Mutating a Minibinder Against a Bacterial Nuclear Transport Factor 2 Family Protein

The target is a bacterial nuclear transport factor 2 family protein, with this sequence: MPMPDIAAIVRQFHTNYSNQEVEKSALLVIDDVVADINGGAGNGVNGLTFRGRDEFIAWLQHDKIMFPDGKLVHEDLLVSGNMAAIRFYMEGTHLGPVPGPDGIIEPTGRRVHLEVTEFSTFDDGGKLVHVHTLYNTIGLLQQLTGK

The starting binder has this sequence: SELSDEEVEELEEELKELRRRIDELMEEAANTDDDDEGNRAMKKIIRLLVRVHDISSKLKKHEKQQ

Modelled complex:
């Protein structure tokens, strides 16, 4: 049997995001998929955990609303066994509302260039089981607000 | 299909209610010491923001057709 190509699967997630087709990634995850953002548990502005396919897709849909032209670029990808580690940048324009520490940040039209690191674990069939996404929340807020 | 005047009014009322609910949830998230409550509130906010976007897009398209 062919072994899953983890690198190609990771690139498919990134292609789906960059082509604004994030709903296609519902086919790439298990039912109970977990996405931990910036350490997982927290008040939701920093630190958030999505559980299950529906929450996973809603997370990506909201990202698409915040940055409808968002593209993932300059990927540095490492694969070992059923794990992948990737560093990349999201480049996009702030065109949708963002939950912030002082309320909703309305669209600013500012360009963002956000460094992101993700650690992903896949099952034997190549479906995403868990992803941990790390980025600098303060850095993002500074780019959104110009401060 | 095109929206009737009644459908536009209904969507505008829904949009007002969604924005009010989002504000309430944002305050709940800011005032809780319980991470699970904060996470649940933020995930609700995200779903409501998706709905707000959908409604806003429909209303903007309707305005261009007038």
């Amino acid at each position: 049997m062919p072994m899953p190509d983890i690198a190609a699967i990771v690139r498919q997630f990134h292609t789906n995001y960059s082509n604004q087709e994030v709903e296609k990634s519902a086919l790439l995850v298990i039912d109970d998929v977990v996405a931990d953002i910036n350490g997982g548990a927290g008040n939701g502005v920093n630190g958030l955990t999505f559980r299950g396919r529906d929450e996973f897709i809603a997370w990506l849909q909201h990202d698409k609303i915040m940055f409808p032209d968002g593209k993932l670029v300059h990927e540095d990808l490492l694969v070992s066994g059923n794990m992948a580690a990737i560093r990349f940048y999201m480049e996009g324009t702030h065109l949708g509302p963002v939950p912030g520490p002082d309320g909703i940040i309305e669209p600013t039209g500012r360009r963002v260039h956000l460094e992101v690191t993700e650690f992903s674990t896949f099952d034997d069939g190549g479906k995403l089981v868990h992803v941990h996404t790390l980025y600098n929340t303060i850095g993002l807020l500074q780019q959104l607000t110009g401060k | 299909s095109e929206l009737s005047d009644e459908e536009v009014e209904e969507l505008e009322e829904e949009l007002k209610e969604l924005r009010r609910r989002i504000d309430e949830l944002m305050e709940e998230a800011a005032n809780t010491d319980d991470d699970d409550e904060g996470n649940r509130a933020m995930k609700k906010i995200i779903r409501l923001l998706v709905r707000v976007h959908d409604i806003s897009s429909k209303l903007k398209k309707h305005e261009k057709q007038q």

All structures and binding outcomes here are computed predictions, not measurements.

Q: Met26, in the binder's first helix, lies against target Pro99, Gly103 and Ile104. What does p.Met26Leu do?

A: The modelled interaction gets weaker, and the parent sequence stays. Leucine keeps Gly103 and Ile104 but misses Pro99, perhaps because it is shorter.

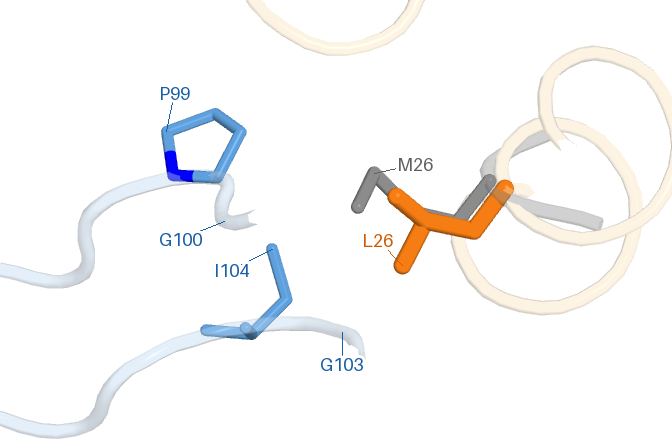
The p.Met26Leu site near target Pro99, Gly103 and Ile104, with the old side chain gray, the new one orange and target residues blue. Each close-up shows one of several predicted models, with close polar atoms joined by dashes; the text counts only contacts that most of the models share.

Q: Leu49, in the binder's second helix, touches target His62, Pro97 and Pro99. How does p.Leu49Ala fare?

A: It is a far poorer predicted binder and is dropped. Its placement is too uncertain to read contacts from, though a methyl group probably leaves a gap.

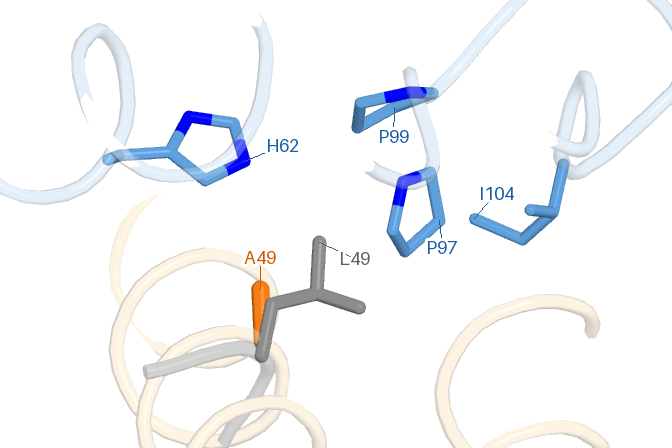
The p.Leu49Ala site with target His62, Pro97 and Pro99.

Q: Binder Ile45 grazes target Pro99, while Ile46 rests on Phe50 and His62. What follows from p.Ile45Leu/p.Ile46Met?

A: The modelled interaction gets much weaker, so neither is kept. Leu45 settles against Pro99 and Met46 retains its partners, but binder Met26 loses Pro99 and Ile104. Together, the mutations may shift how the helices sit.

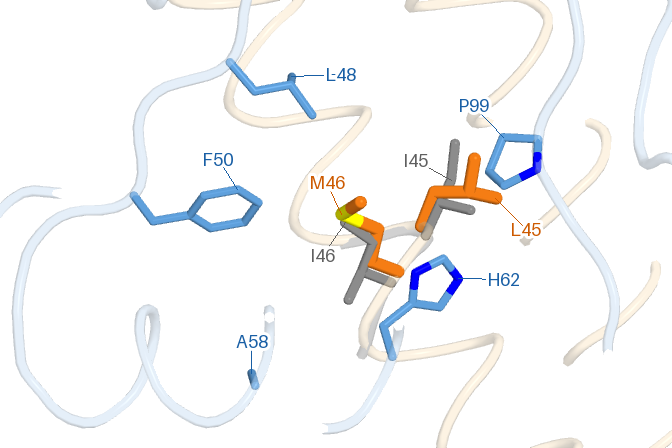
The p.Ile45Leu/p.Ile46Met sites with target Phe50, His62 and Pro99.

Q: Binder Asp35 meets target Gly42, and Met42 contacts Gly44, Leu48 and Pro99. What about p.Asp35His/p.Met42Trp?

A: The pair is predicted to impair binding greatly and is discarded. His35 adds Gly44, Trp42 loses it, and binder Asn39 gives up its hydrogen bond to Gly42. The rigid tryptophan may fit poorly, but either mutation could be responsible.

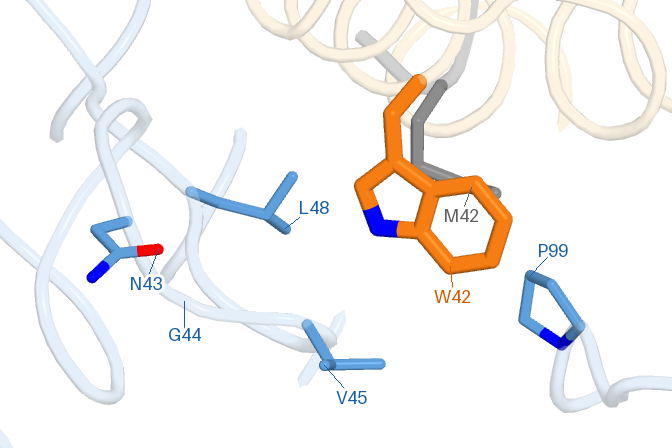
The p.Met42Trp site with target Gly44, Leu48 and Pro99.

Q: What if p.Asp35Ile alone replaces the acid beside target Gly42?

A: Predicted binding is about level, so the parent sequence stands. Ile35 meets Gly44 and Val45, while binder Asn39 trades backbone hydrogen bonds with Gly42 and Thr49 for Val45 and Gly47. This glycine-rich target loop seems to accept alternative arrangements.

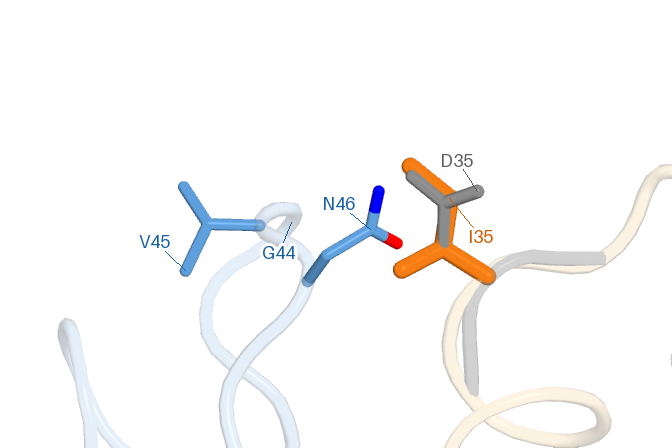
The p.Asp35Ile site with target Gly44 and Val45, the old binder overlaid on the new pose.

Q: Binder His53 leans on target Ile65. What is the effect of p.His53Asn?

A: This design is a much poorer predicted binder and is set aside. Asn53 still touches Ile65, so the contacts alone offer no explanation. A ring may cover that nonpolar side chain better than a small amide.

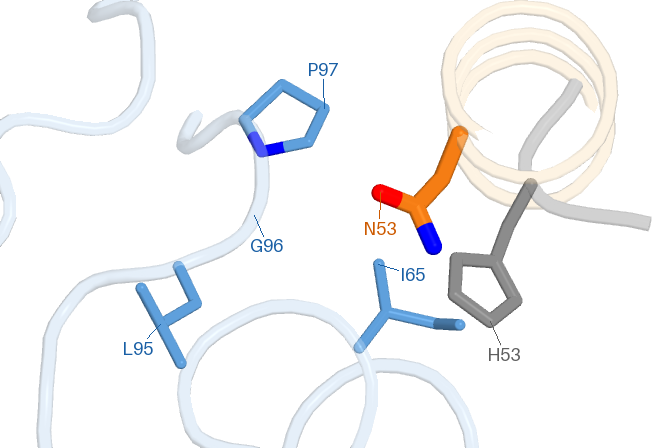
The p.His53Asn site with target Ile65 and Pro97.

Q: Binder Glu7 has no lasting target contact, whereas Leu49 meets His62, Pro97 and Pro99. How does p.Glu7Thr/p.Leu49Gly compare?

A: The modelled interaction weakens sharply, and both are dropped. Thr7 remains out of contact, and Gly49 only brushes His62. As with alanine, lost bulk is the likely cause, and glycine also tends to destabilize helices.

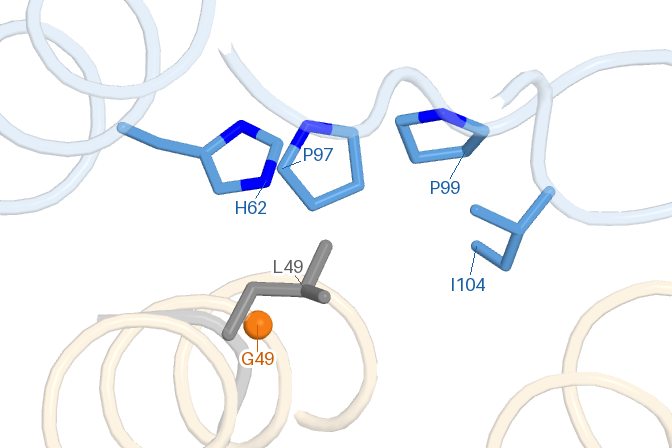
The p.Leu49Gly site with target His62, Pro97 and Pro99.

Q: Binder Asn39 hydrogen-bonds to the backbone of target Gly42 and Thr49 and touches Leu48. What does p.Asn39Gln bring?

A: It is predicted to improve binding and becomes the parent sequence. Gln39 keeps those partners and adds backbone hydrogen bonds to Gly40 and Gly47. Its extra methylene plausibly brings the amide closer to the loop's exposed backbone.

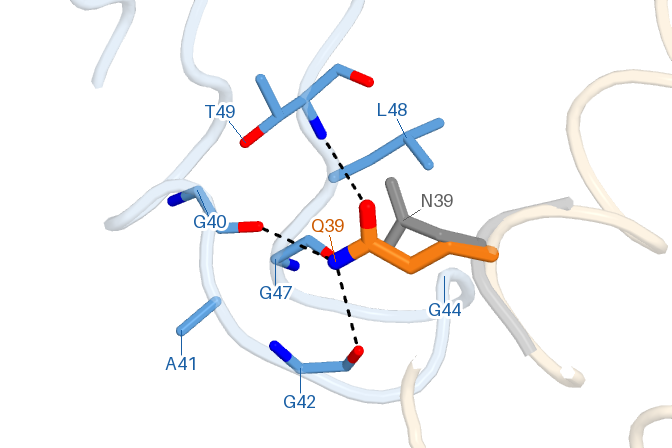
The p.Asn39Gln site with target Gly40, Gly42, Gly47 and Thr49.

Q: Alongside Gln39 and its loop bonds, binder Lys43 touches target Leu48 and Phe50, bonds to the Thr49 backbone and forms a salt bridge with Glu55. What happens with p.Gln39Glu/p.Lys43Leu?

A: The result is a poorer predicted binder and is not kept. Glu39 retains only its Thr49 bond and Leu48 contact, and Leu43 keeps only nonpolar contacts. Both losses could matter, since a carboxylate cannot donate hydrogen bonds and leucine cannot pair with an acid.

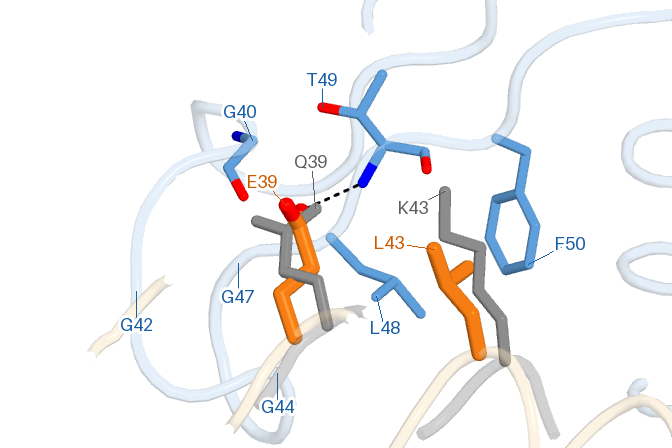
The p.Gln39Glu/p.Lys43Leu sites with target Gly47, Leu48, Thr49 and Phe50.

Q: Binder Glu2, near the chain's start, and Ser57, in the second helix, make no steady target contact. What does p.Glu2Leu/p.Ser57Thr do?

A: Predicted binding is essentially unchanged, as is the parent sequence. Neither replacement engages the target.

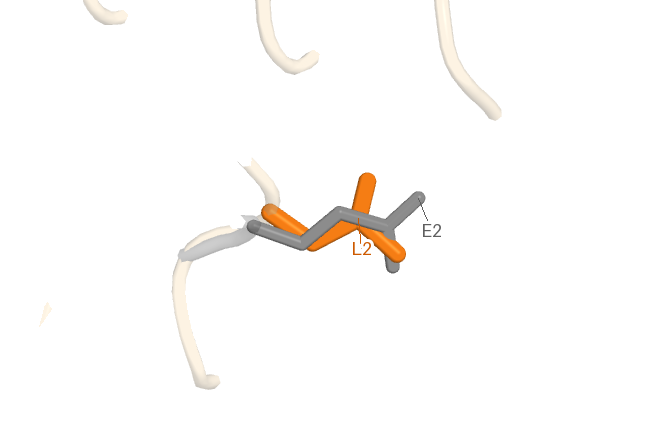
The p.Glu2Leu site, with no target residue near enough to draw.

Q: Binder Gly38 skims target Asn43 and Gly44, and Leu49 sits against His62, Pro97 and Pro99. How does p.Gly38Tyr/p.Leu49Gln fare?

A: The modelled interaction gets stronger, and both enter the parent sequence. Tyr38 lies against Asn46 and Leu48, while Gln49 touches and hydrogen-bonds to His62. Binder Asp35 gains a backbone bond to Gly42 as Gln39 releases Gly40 and Gly42. The ring adds surface, and glutamine, unlike alanine or glycine, offers length and a polar tip, so either may help.

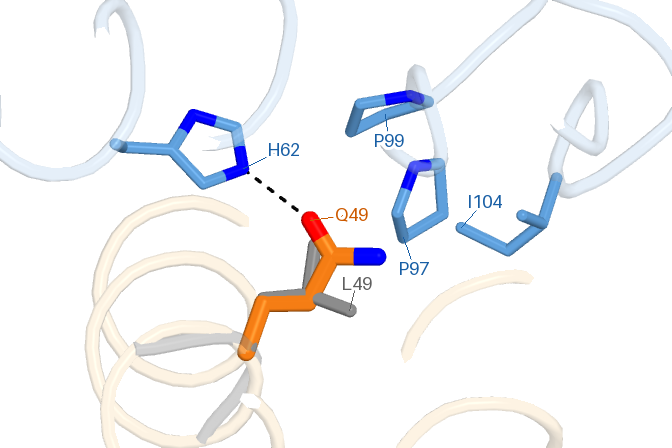
The p.Leu49Gln site with target His62, Pro97 and Pro99.

Q: Binder Met26 still covers target Pro99, Gly103 and Ile104. What comes of p.Met26Tyr?

A: It is predicted to impair binding, so methionine stays. Tyrosine touches the same residues, leaving the cause unclear. Given the leucine result too, this loop may prefer a slender, flexible chain.

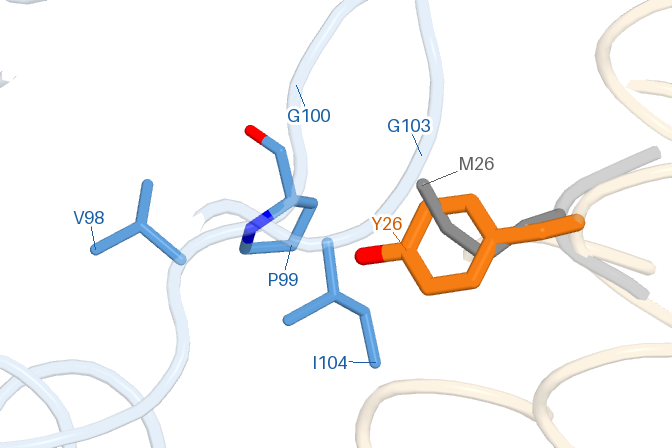
The p.Met26Tyr site with target Pro99, Gly103 and Ile104.

Q: Binder Lys43 pairs with target Glu55 and contacts Thr49 and Phe50, while Ile46 meets Phe50, Ala58 and His62. What about p.Lys43Glu/p.Ile46Val?

A: The modelled interaction gets far weaker, and the design is dropped. Val46 keeps its partners and adds Trp59, but Glu43 puts a negative charge beside Glu55. Repulsion replacing a salt bridge is the likeliest reason, although valine may contribute.

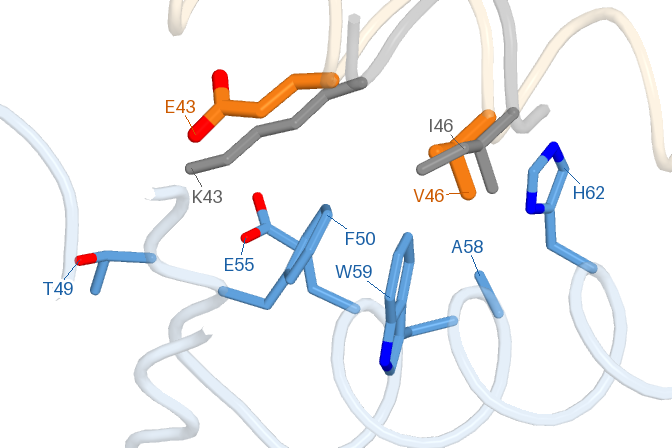
The p.Lys43Glu/p.Ile46Val sites with target Phe50, Glu55, Trp59 and His62.

Q: Glu37, in the binder's second helix, has no regular target partner. Does p.Glu37Thr matter?

A: Predicted binding hardly moves, and the parent sequence is retained. Threonine finds no partner either.

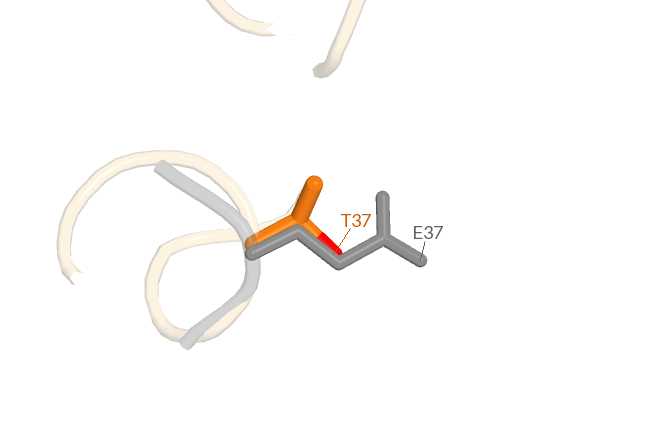
The p.Glu37Thr site, with no target residue in range.

Q: Binder Ile22 rests on target Ile104, and Met42 spans Leu48 and Pro99. What follows from p.Ile22Gln/p.Met42Leu?

A: This is a far poorer predicted binder, so neither is adopted. Gln22 scarcely reaches Ile104, and Leu42 loses Pro99. Both thin the nonpolar cover of that target loop, which probably outweighs a new hydrogen bond from binder Gln49 to the Pro97 backbone.

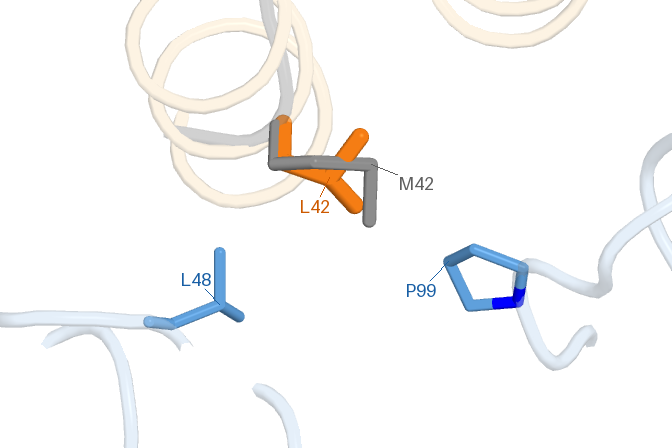
The p.Met42Leu site with target Leu48 and Pro99.

Q: Binder Tyr38 contacts target Asn46 and Leu48, and Arg47 lightly brushes Asp54, Glu55 and Ala58. What does p.Tyr38Gly/p.Arg47Val do?

A: The modelled interaction gets weaker, and the parent sequence holds. Gly38 merely skims Asn43 and Gly44, and Val47 has no stable contact. This suggests that tyrosine is useful, though removing a positive charge near target acids could also count.

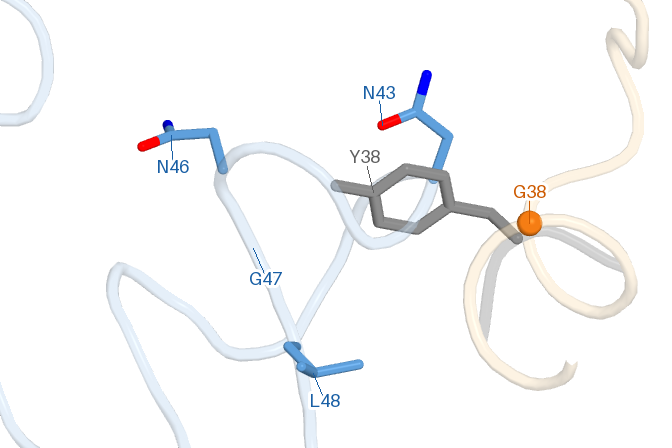
The p.Tyr38Gly site with target Asn43, Asn46 and Leu48.

Q: Glu28, in the binder's first helix, has no steady target contact, while Val50 touches Ile65. How does p.Glu28Ile/p.Val50Ile compare?

A: It is a better predicted binder and takes over as the parent sequence. Ile50 reaches Ala58 as well as Ile65, while Ile28 stays off the target. Fuller packing against the target helix is the likely reason, but neither mutation is tested alone.

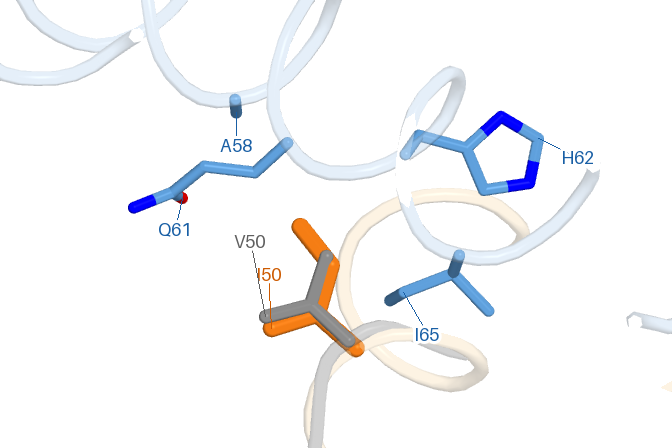
The p.Val50Ile site with target Ala58 and Ile65.

Q: Binder Gln39 now touches target Ala41 and Leu48 and bonds to the backbone of Gly47 and Thr49. What happens with p.Gln39Asn?

A: Predicted binding is much the same, and glutamine stays. Asparagine makes the same contacts, so glutamine's earlier advantage apparently depends on the surrounding residues.

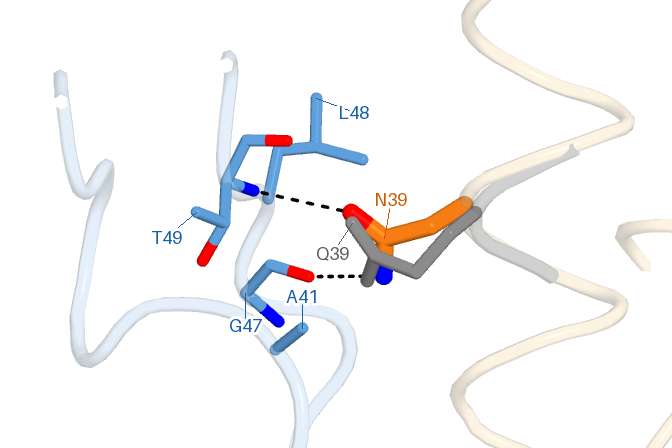
The p.Gln39Asn site with target Ala41, Gly47, Leu48 and Thr49.

Q: Binder Ser1, at the chain's tip, and Arg20, in the first helix, lack steady target contacts. What is the effect of p.Ser1Gly/p.Arg20Lys?

A: The modelled interaction is about equal, so the parent sequence remains. Both replacements stay clear of the interface.

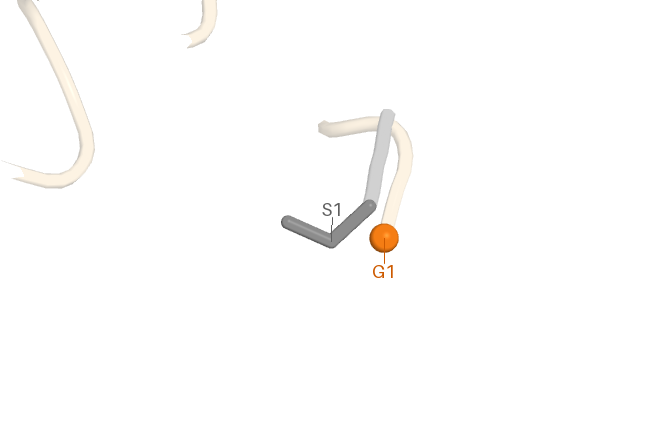
The p.Ser1Gly site, with no target residue close enough to show.

The best design overall carries p.Glu28Ile/p.Gly38Tyr/p.Asn39Gln/p.Leu49Gln/p.Val50Ile and is a far better predicted binder than the start, with a confidently modelled interface: SELSDEEVEELEEELKELRRRIDELMEIAANTDDDDEYQRAMKKIIRLQIRVHDISSKLKKHEKQQ

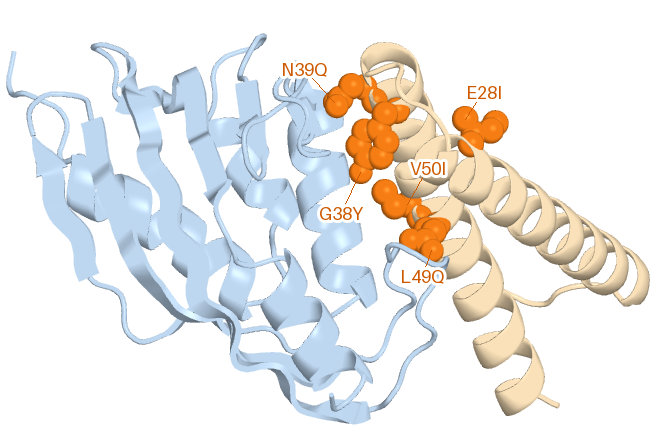
The whole final complex, with the target pale blue, the binder pale orange and side chains that differ from the start as orange spheres.

Against the target loop bearing Pro99 and Ile104, the predictions favor nonpolar binder residues: Ile22, Met26 and Met42. Along the glycine-rich loop and adjoining strand, they favor an amide at binder position 39 for backbone hydrogen bonds, and probably a ring at 38 against Leu48, while position 35 accepts aspartate or isoleucine. On the target helix, they favor binder Lys43 opposite Glu55, Ile46 and a long side chain such as Gln49 at His62, and Ile50 and His53 over Ile65. Several of these preferences rest on paired mutations.

The predictions argue against tiny residues at binder position 49, asparagine at 53, leucine or tyrosine at 26, and probably an acid facing target Glu55. Mutations confined to positions outside the interface make little predicted difference.